Improving a nanobody against acylphosphatase

The target was acylphosphatase.

Target sequence: MRDEGTRRVRVLVSGQVQGVFFRATCAHEAEDAGVSGWVRNRSDGRVEAVFEGRPPAVAHMVAWMRHGPPEARVDAVAVSEEPAVEEPAAEAAPGGRSPSRPGTRAASEPAAGAHGFVVLR

Starting nanobody, numbered sequentially along the chain: EVQLVESGGGLVQPGGSLRLSCTASGMSDGDSIMGWYRQAPGNQRELAATINYLGRIKYADSVKGRFTISRDKNTVYLQMNSLKPEDTAVYYCHLKQADEDYRIYDYWGQGTQVTVSS

Predicted structure:
């Protein structure tokens, strides 16, 4: 029923999921699905991701996370719903809607959500 | 450019040992899996052993307990003990890695012959 607007989920994946191209493959899948968010390796050995976008695209990403790349063995997937990210106009960067930051081209801190999908290190 | 340099193959009697090594140049900092595949005449290439950059290891059942894989940064080693005639094959070093743009590439060495025969 809630097929308008934006759905946001946090997904935690357990198993043999690090060092098997999970983050890289997740990013490609999210890009293809038009989903924003991020993915990272956690220190506890899990892969954590946030997906935000149209509900059917987010659902696709959740389904994909249950299998991951062929090198992975997914043992468990935990999914949590979150409120969609709100960026008040008062917090808009002085450069408007540009992702511009202090003149560097290092991609060390791209914002998640509306700026596409990012692999965190 | 990624290049893989293999060494250590040869002819050995049954029960003998060999140590293969493979050094990769031009590796990225992303996820990587290095290892060894082998191909006997008339067969498909098959996994022997792999190790990722976090130290996670996988062995084929046919070599478990006899082969030991290890890795030092961009060099992978395969210690092969208690060799049997069925281990005779060309052994290929393999690197799978993600680059800085998260694209995944496979690289193969030229192969080194291991022959176990009297």

All structures and effects on binding described here were computed, not measured.

The first mutant, L54->F + R103->S, was predicted to bind more weakly than the starting design. In CDR2, L54 had rested against target Q18, and the larger phenylalanine reached target G19 as well, while the binder's neighbouring Y53 lost its contact with G19. Position 103 in CDR3 only grazed target H28, whether as arginine or serine. The ring may have crowded its neighbour, but the effects of the two mutations could not be separated, and neither was kept.

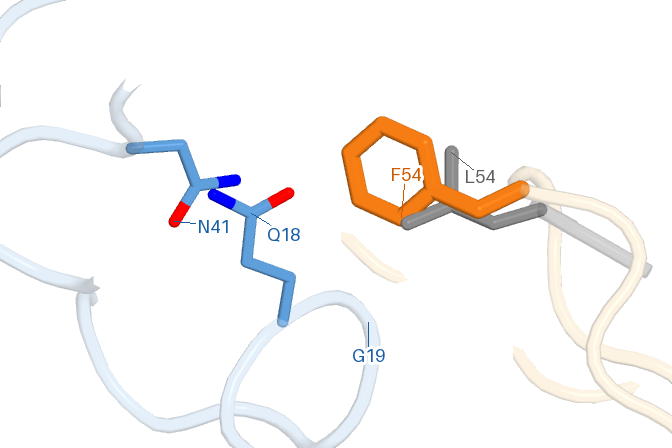
L54->F beside target Q18, G19 and N41, with the old side chain in gray, the new one in orange and target residues in blue. Here and below, any dashes link polar atoms that lie close in one sampled model; the description keeps to bonds found in a majority of the models.

S32->A + Y102->V was predicted to impair binding. Binder position 32 in CDR1 had little contact with the target before or after. In CDR3, valine kept the tyrosine's contacts with target A24 and V119 but lacked its backbone hydrogen bond to target H28, and the binder's I33 also came away from target E71. Either substitution could have shifted a loop, so the cause remained uncertain. The starting design stayed in place.

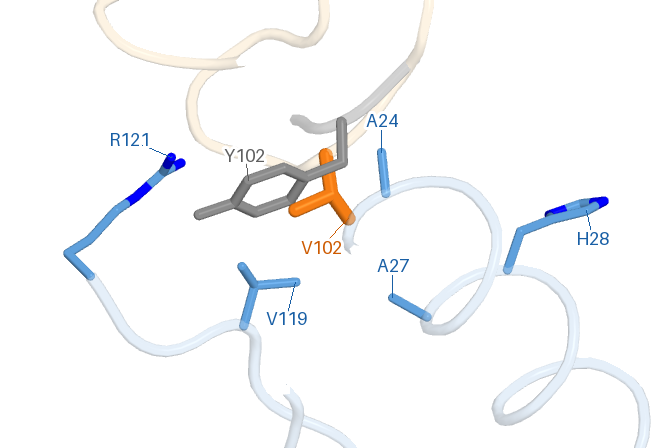
Y102->V with target A24, H28 and V119.

Weaker binding was also predicted for K96->W in CDR3. The lysine had done two jobs, lying against target F21 and forming a salt bridge with target E71. Tryptophan touched both residues but had no charge to offer the glutamate, and binder I33 again lost its contact with E71. The site seemed better suited to a slender, positively charged side chain than to a broad aromatic one, and K96 was retained.

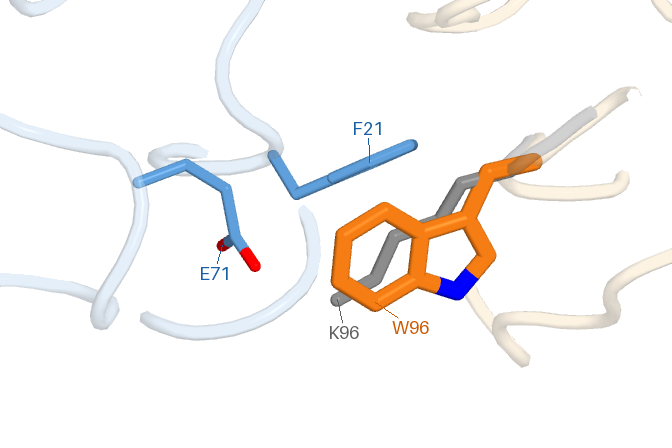
K96->W with target F21 and E71.

Y53->E in CDR2 was predicted to improve binding. The tyrosine had sat against target G19, whereas glutamate hardly reached it, and the binder's N52 also stopped packing against that glycine. No new contact appeared to explain the gain, which showed that touching more of the target and faring better need not go together. This mutant became the best design so far.

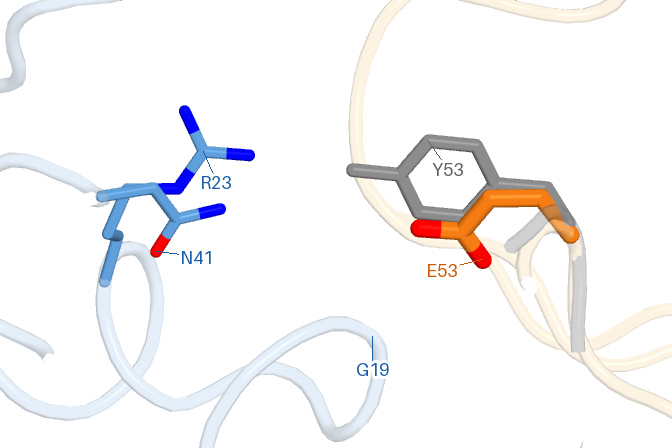
Y53->E with target G19, R23 and N41.

Adding A98->E gave a mutant that was predicted to bind more tightly still. In the best design so far, this CDR3 alanine had only brushed target F21 and A24. Glutamate was long enough to lie against the F21 ring and form a salt bridge with target R23. The gain probably came from using both parts of the side chain, the nonpolar methylene groups at the ring and the carboxylate at the arginine. E98 was carried forward with E53.

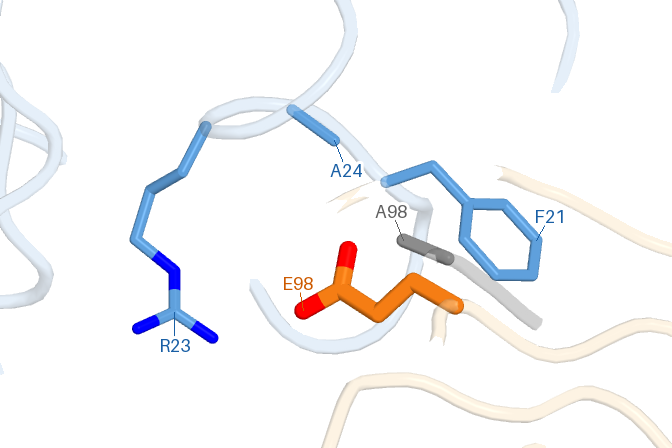
A98->E with target F21, R23 and A24.

E53->N + Y102->F left predicted binding about the same. Asparagine at binder position 53 stayed at the edge of target G19, as glutamate had. Phenylalanine at 102 preserved the contacts with target A24 and V119 and the backbone hydrogen bond to H28, and it also reached target R121. That extra contact brought no net benefit to the pair, and the mutant was set aside.

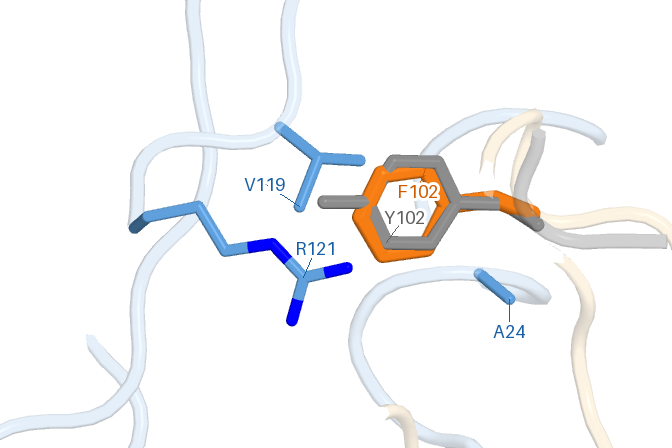
Y102->F with target A24, V119 and R121.

The mutant E53->N + R56->E was predicted to bind more tightly than the best design so far. The contacts of these CDR2 residues did not show why: position 53 still skimmed target G19, and position 56 still leaned on target Q16. Reversing the charge at 56 might have suited the local electrostatics, but that mutation was not tested alone, so the gain belonged to the pair. The best design so far now carried N53, E56 and E98.

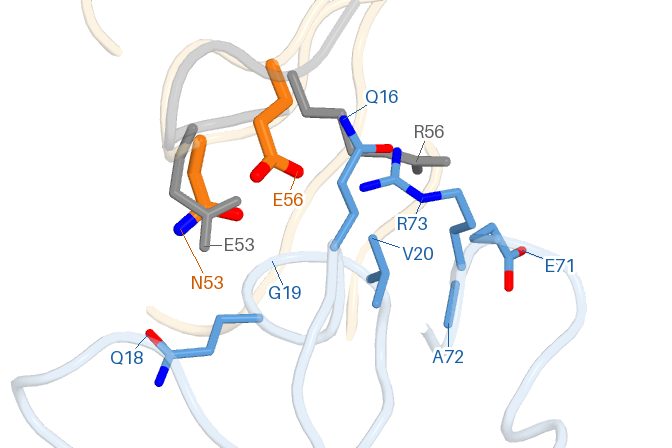
E53->N + R56->E with target Q16, Q18, G19 and R73.

I33->R + Q97->E was predicted to impair binding. In CDR1, I33 had fitted against both target F21 and E71. An arginine might have been expected to pair with that glutamate, but it formed no salt bridge and made only faint contact with F21. Binder position 97 in CDR3 remained marginal to F21. Loss of the isoleucine's compact, nonpolar surface was a plausible cause, although the new charge at 97 could also have contributed. Both mutations were dropped.

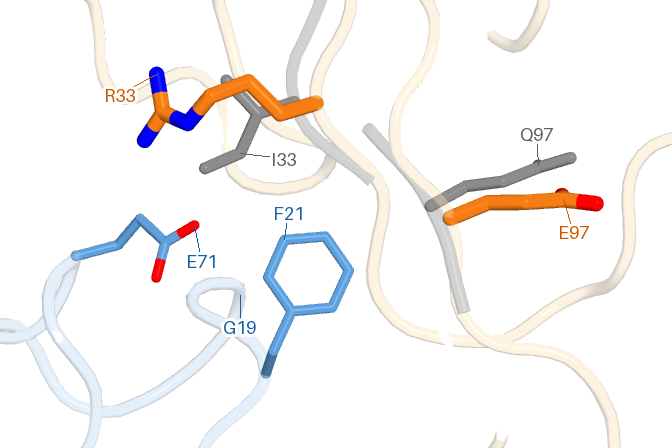
I33->R + Q97->E with target G19, F21 and E71.

With D31->N in CDR1, the nanobody was predicted to bind far more weakly. The aspartate had nestled against target G19 and F21, made hydrogen bonds to the backbone of V20 and F21, and formed a salt bridge with R23. Asparagine kept only the packing against F21, and a new packing contact between binder K96 and target E71 did not compensate. Because the two side chains are nearly the same size, the result pointed to the carboxylate, which can accept hydrogen bonds from backbone NH groups while pairing with an arginine. D31 stayed.

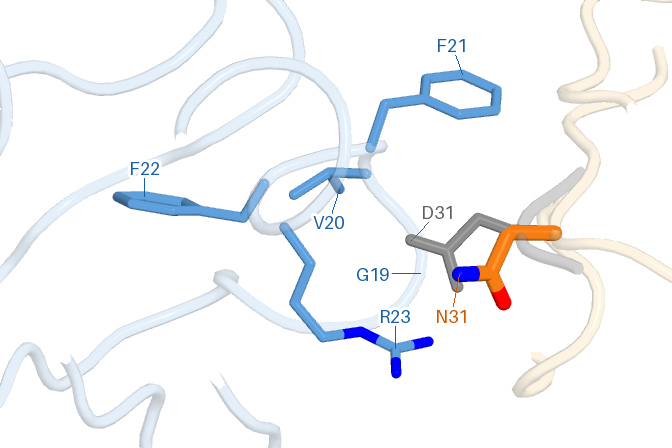
D31->N with target G19, V20, F21 and R23.

I104->S in CDR3 was predicted to impair binding severely. Isoleucine had covered target F21 and A24, two nonpolar residues on a helix, while serine reached only F21. A small polar side chain probably left much of this hydrophobic patch poorly shielded from water, even though it still touched the ring. The isoleucine was retained.

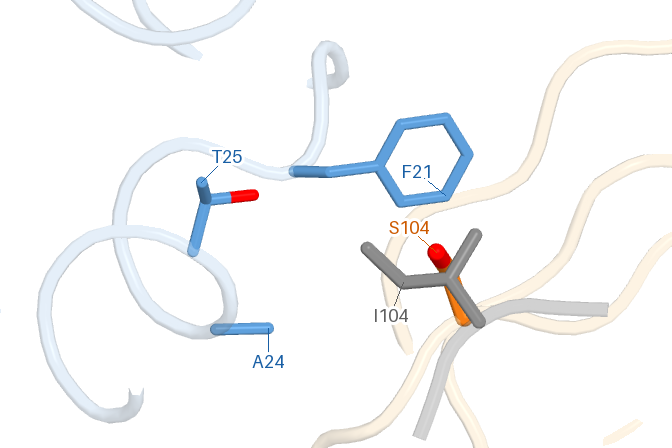
I104->S with target F21, A24 and T25.

Much weaker binding was predicted for D31->A. Alanine still sat against target G19 and F21, but the hydrogen bonds to the target backbone and the salt bridge with R23 were gone. Binder Y102 also lost its backbone hydrogen bond to target H28. Together with the asparagine mutant, this suggested that occupying position 31 was not enough, and that the aspartate's value lay in its charged, polar interactions. The mutation was discarded.

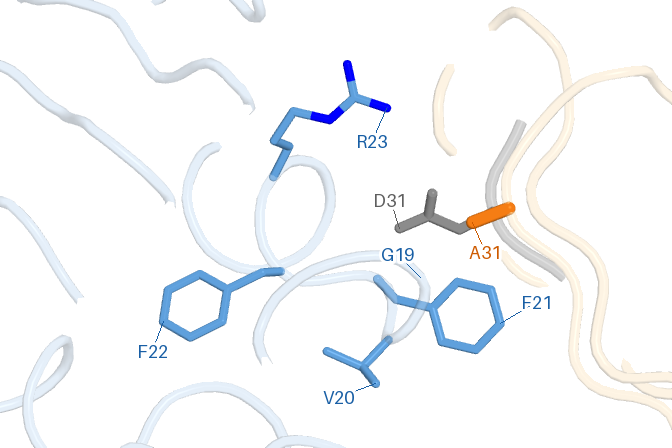
D31->A with target G19, V20, F21 and R23.

The I104->R mutant was predicted to bind more weakly and was not kept. Arginine stayed against target F21 and gained a salt bridge with target E71, but no longer touched A24. Its long aliphatic stem may have replaced some of the isoleucine's nonpolar surface, which would explain why the setback was smaller than with serine. Even with a salt bridge, a charged group seemed a poor exchange for a hydrophobic one here.

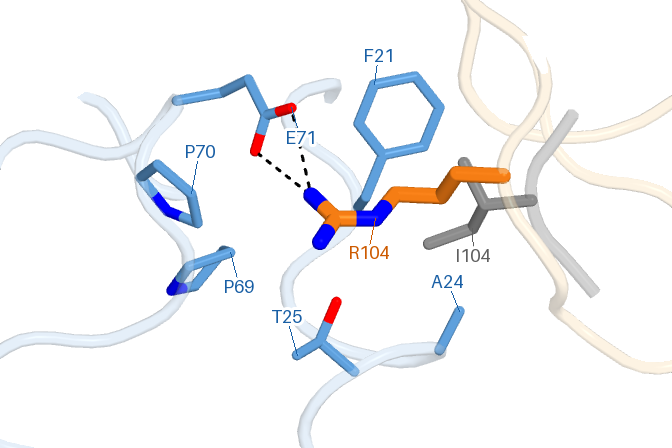
I104->R with target F21, A24 and E71.

S28->G + I104->L made little difference to predicted binding. Binder position 28 in CDR1 had no lasting contact with the target in either form. Leucine at 104 held on to target F21 but not A24, and binder E98 no longer packed against F21. These losses were tolerated, perhaps because leucine supplied about the same hydrophobic bulk as isoleucine. The best design so far was unchanged.

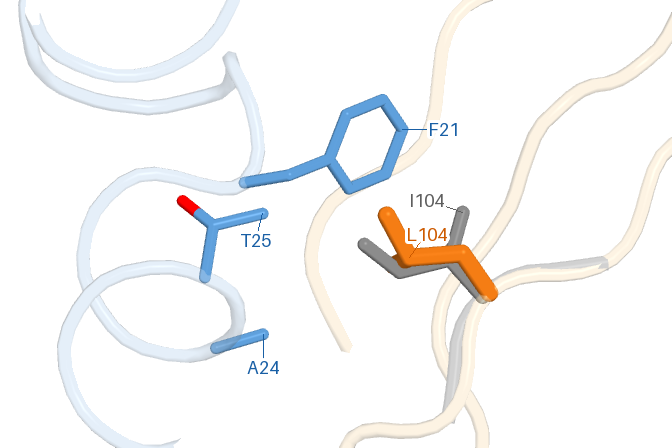
I104->L with target F21, A24 and T25.

Q97->E + Y102->L was likewise predicted to leave binding about the same, and was not adopted. Binder position 97 still only grazed target F21. Leucine at 102 reproduced the tyrosine's contacts with target A24 and V119, along with the backbone hydrogen bond to H28. Elsewhere, binder E98 lost its packing against target F21, and binder I104 its packing against A24. At least in this combination, position 102 did not appear to need an aromatic ring.

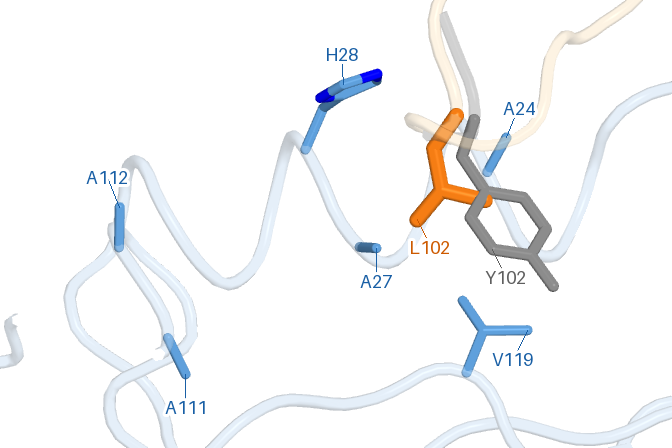
Y102->L with target A24, H28 and V119.

For I33->A + Q97->L, the prediction was far weaker binding. Alanine at binder position 33 still met target F21 but fell short of E71, and leucine at 97 scarcely touched F21. Binder Y102 lost its backbone hydrogen bond to target H28, while binder E98 gained a contact with target A24. Both mutants that replaced I33 had now fared badly, suggesting that its fit against F21 and E71 mattered, though each also altered position 97. The pair was rejected.

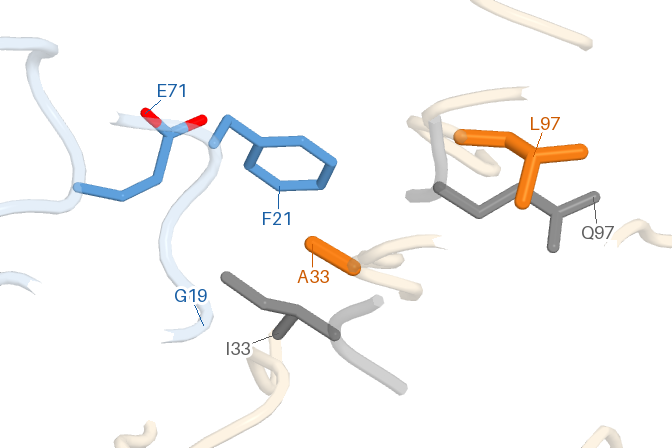
I33->A + Q97->L with target G19, F21 and E71.

R103->H had no appreciable effect on predicted binding. Histidine, like arginine, made only glancing contact with target H28. Although this CDR3 position lay between two binder residues that packed against the target, its own side chain seemed to contribute little, and R103 was left as it was.

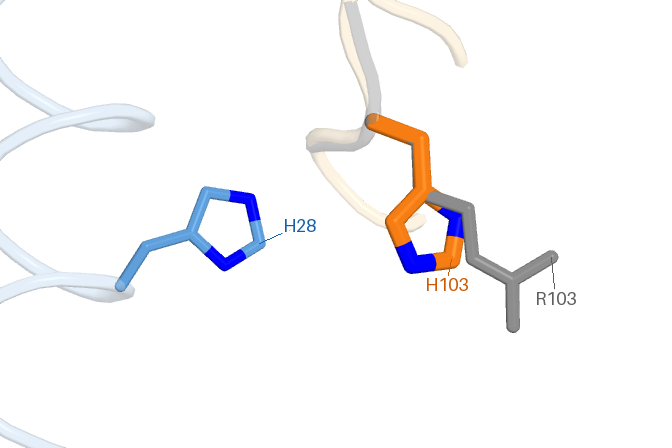
R103->H with target H28.

On its own, I104->L was predicted to bind about as tightly as the best design so far. Leucine again kept the contact with target F21 and gave up the one with A24. Serine and arginine had also lost A24, so that loss alone could not account for their poorer results. The likelier requirement was a sizeable nonpolar side chain against F21, which both isoleucine and leucine provided. With nothing gained, I104 remained.

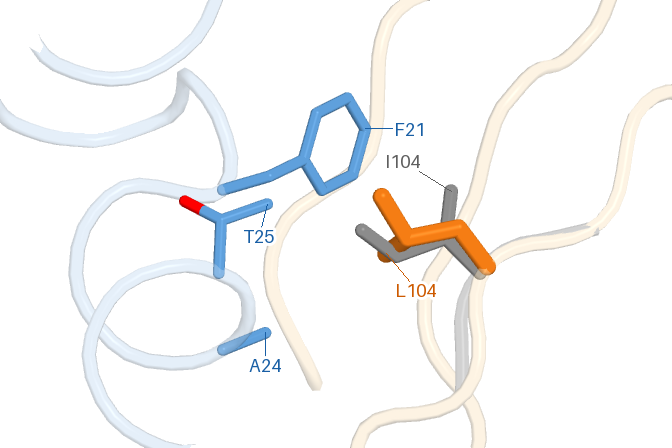
I104->L with target F21, A24 and T25.

Predicted binding was also essentially unchanged by Y102->F alone. Phenylalanine lay against target A24 and V119 as tyrosine had, suggesting that the hydroxyl group was dispensable. The backbone hydrogen bond to target H28 was absent this time without evident cost, so its loss in earlier mutants was unlikely to explain their setbacks by itself. Y102 was kept.

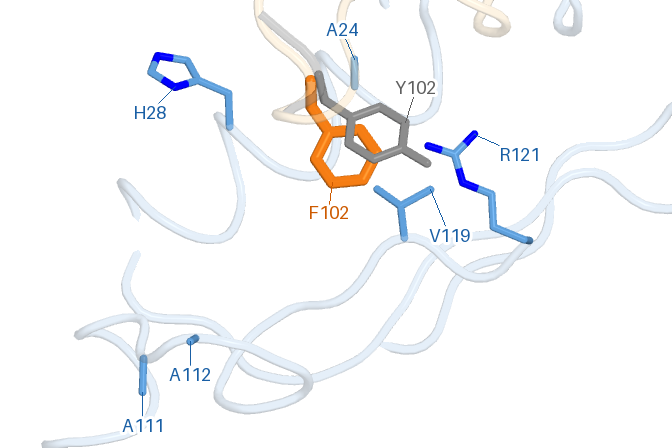
Y102->F with target A24, H28 and V119.

E98->H + Y102->I was predicted to impair binding greatly. Histidine at binder position 98 touched target F21 and A24 but gave up the salt bridge with R23. Isoleucine at 102 kept target A24 and the backbone hydrogen bond to H28, but left V119 and packed against A27 and H28 instead. Binder I104 also lost its contact with A24. The missing salt bridge was a likely contributor, given the earlier gain from E98, but the shift at 102 could have mattered too. Neither mutation was carried forward.

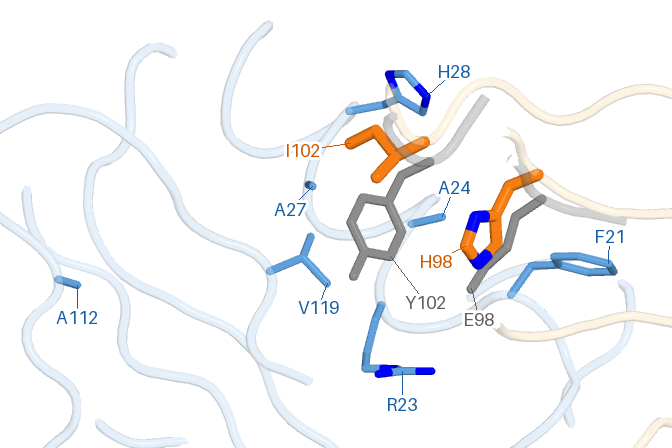
E98->H + Y102->I with target F21, R23, A24, A27, H28 and V119.

The best design overall carried Y53->N + R56->E + A98->E. It was predicted to bind far more tightly than the starting nanobody, and its interface was modelled with confidence.

Final sequence: EVQLVESGGGLVQPGGSLRLSCTASGMSDGDSIMGWYRQAPGNQRELAATINNLGEIKYADSVKGRFTISRDKNTVYLQMNSLKPEDTAVYYCHLKQEDEDYRIYDYWGQGTQVTVSS

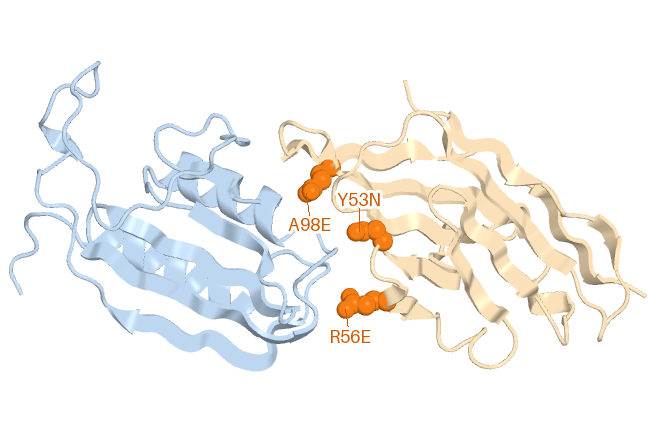
The whole final complex, with the target in pale blue, the binder in pale orange and the side chains that differ from the start as orange spheres.

The predictions favored a binder that surrounded target F21 with nonpolar surface and paired with the nearby target charges, R23 and E71. On the binder, this meant aspartate at 31 to engage R23 and the backbone of V20 and F21, glutamate at 98 to lie against F21 and also pair with R23, and lysine at 96 to pair with E71. Position 104 called for a bulky aliphatic residue, either isoleucine or leucine. Isoleucine also appeared preferable at 33, although that evidence came from double mutants.

Other binder positions allowed more freedom. Tyrosine, phenylalanine and, in one pair, leucine all served at 102 against target A24 and V119, while 103 accepted histidine. In CDR2, the predictions favored N53 together with E56, alongside N52 and L54 at the target's Q18 and G19 loop. They argued against removing the carboxylates that faced target R23, replacing binder K96 with a large aromatic residue, or putting a small polar or positively charged side chain at binder position 104, even one that made a new salt bridge.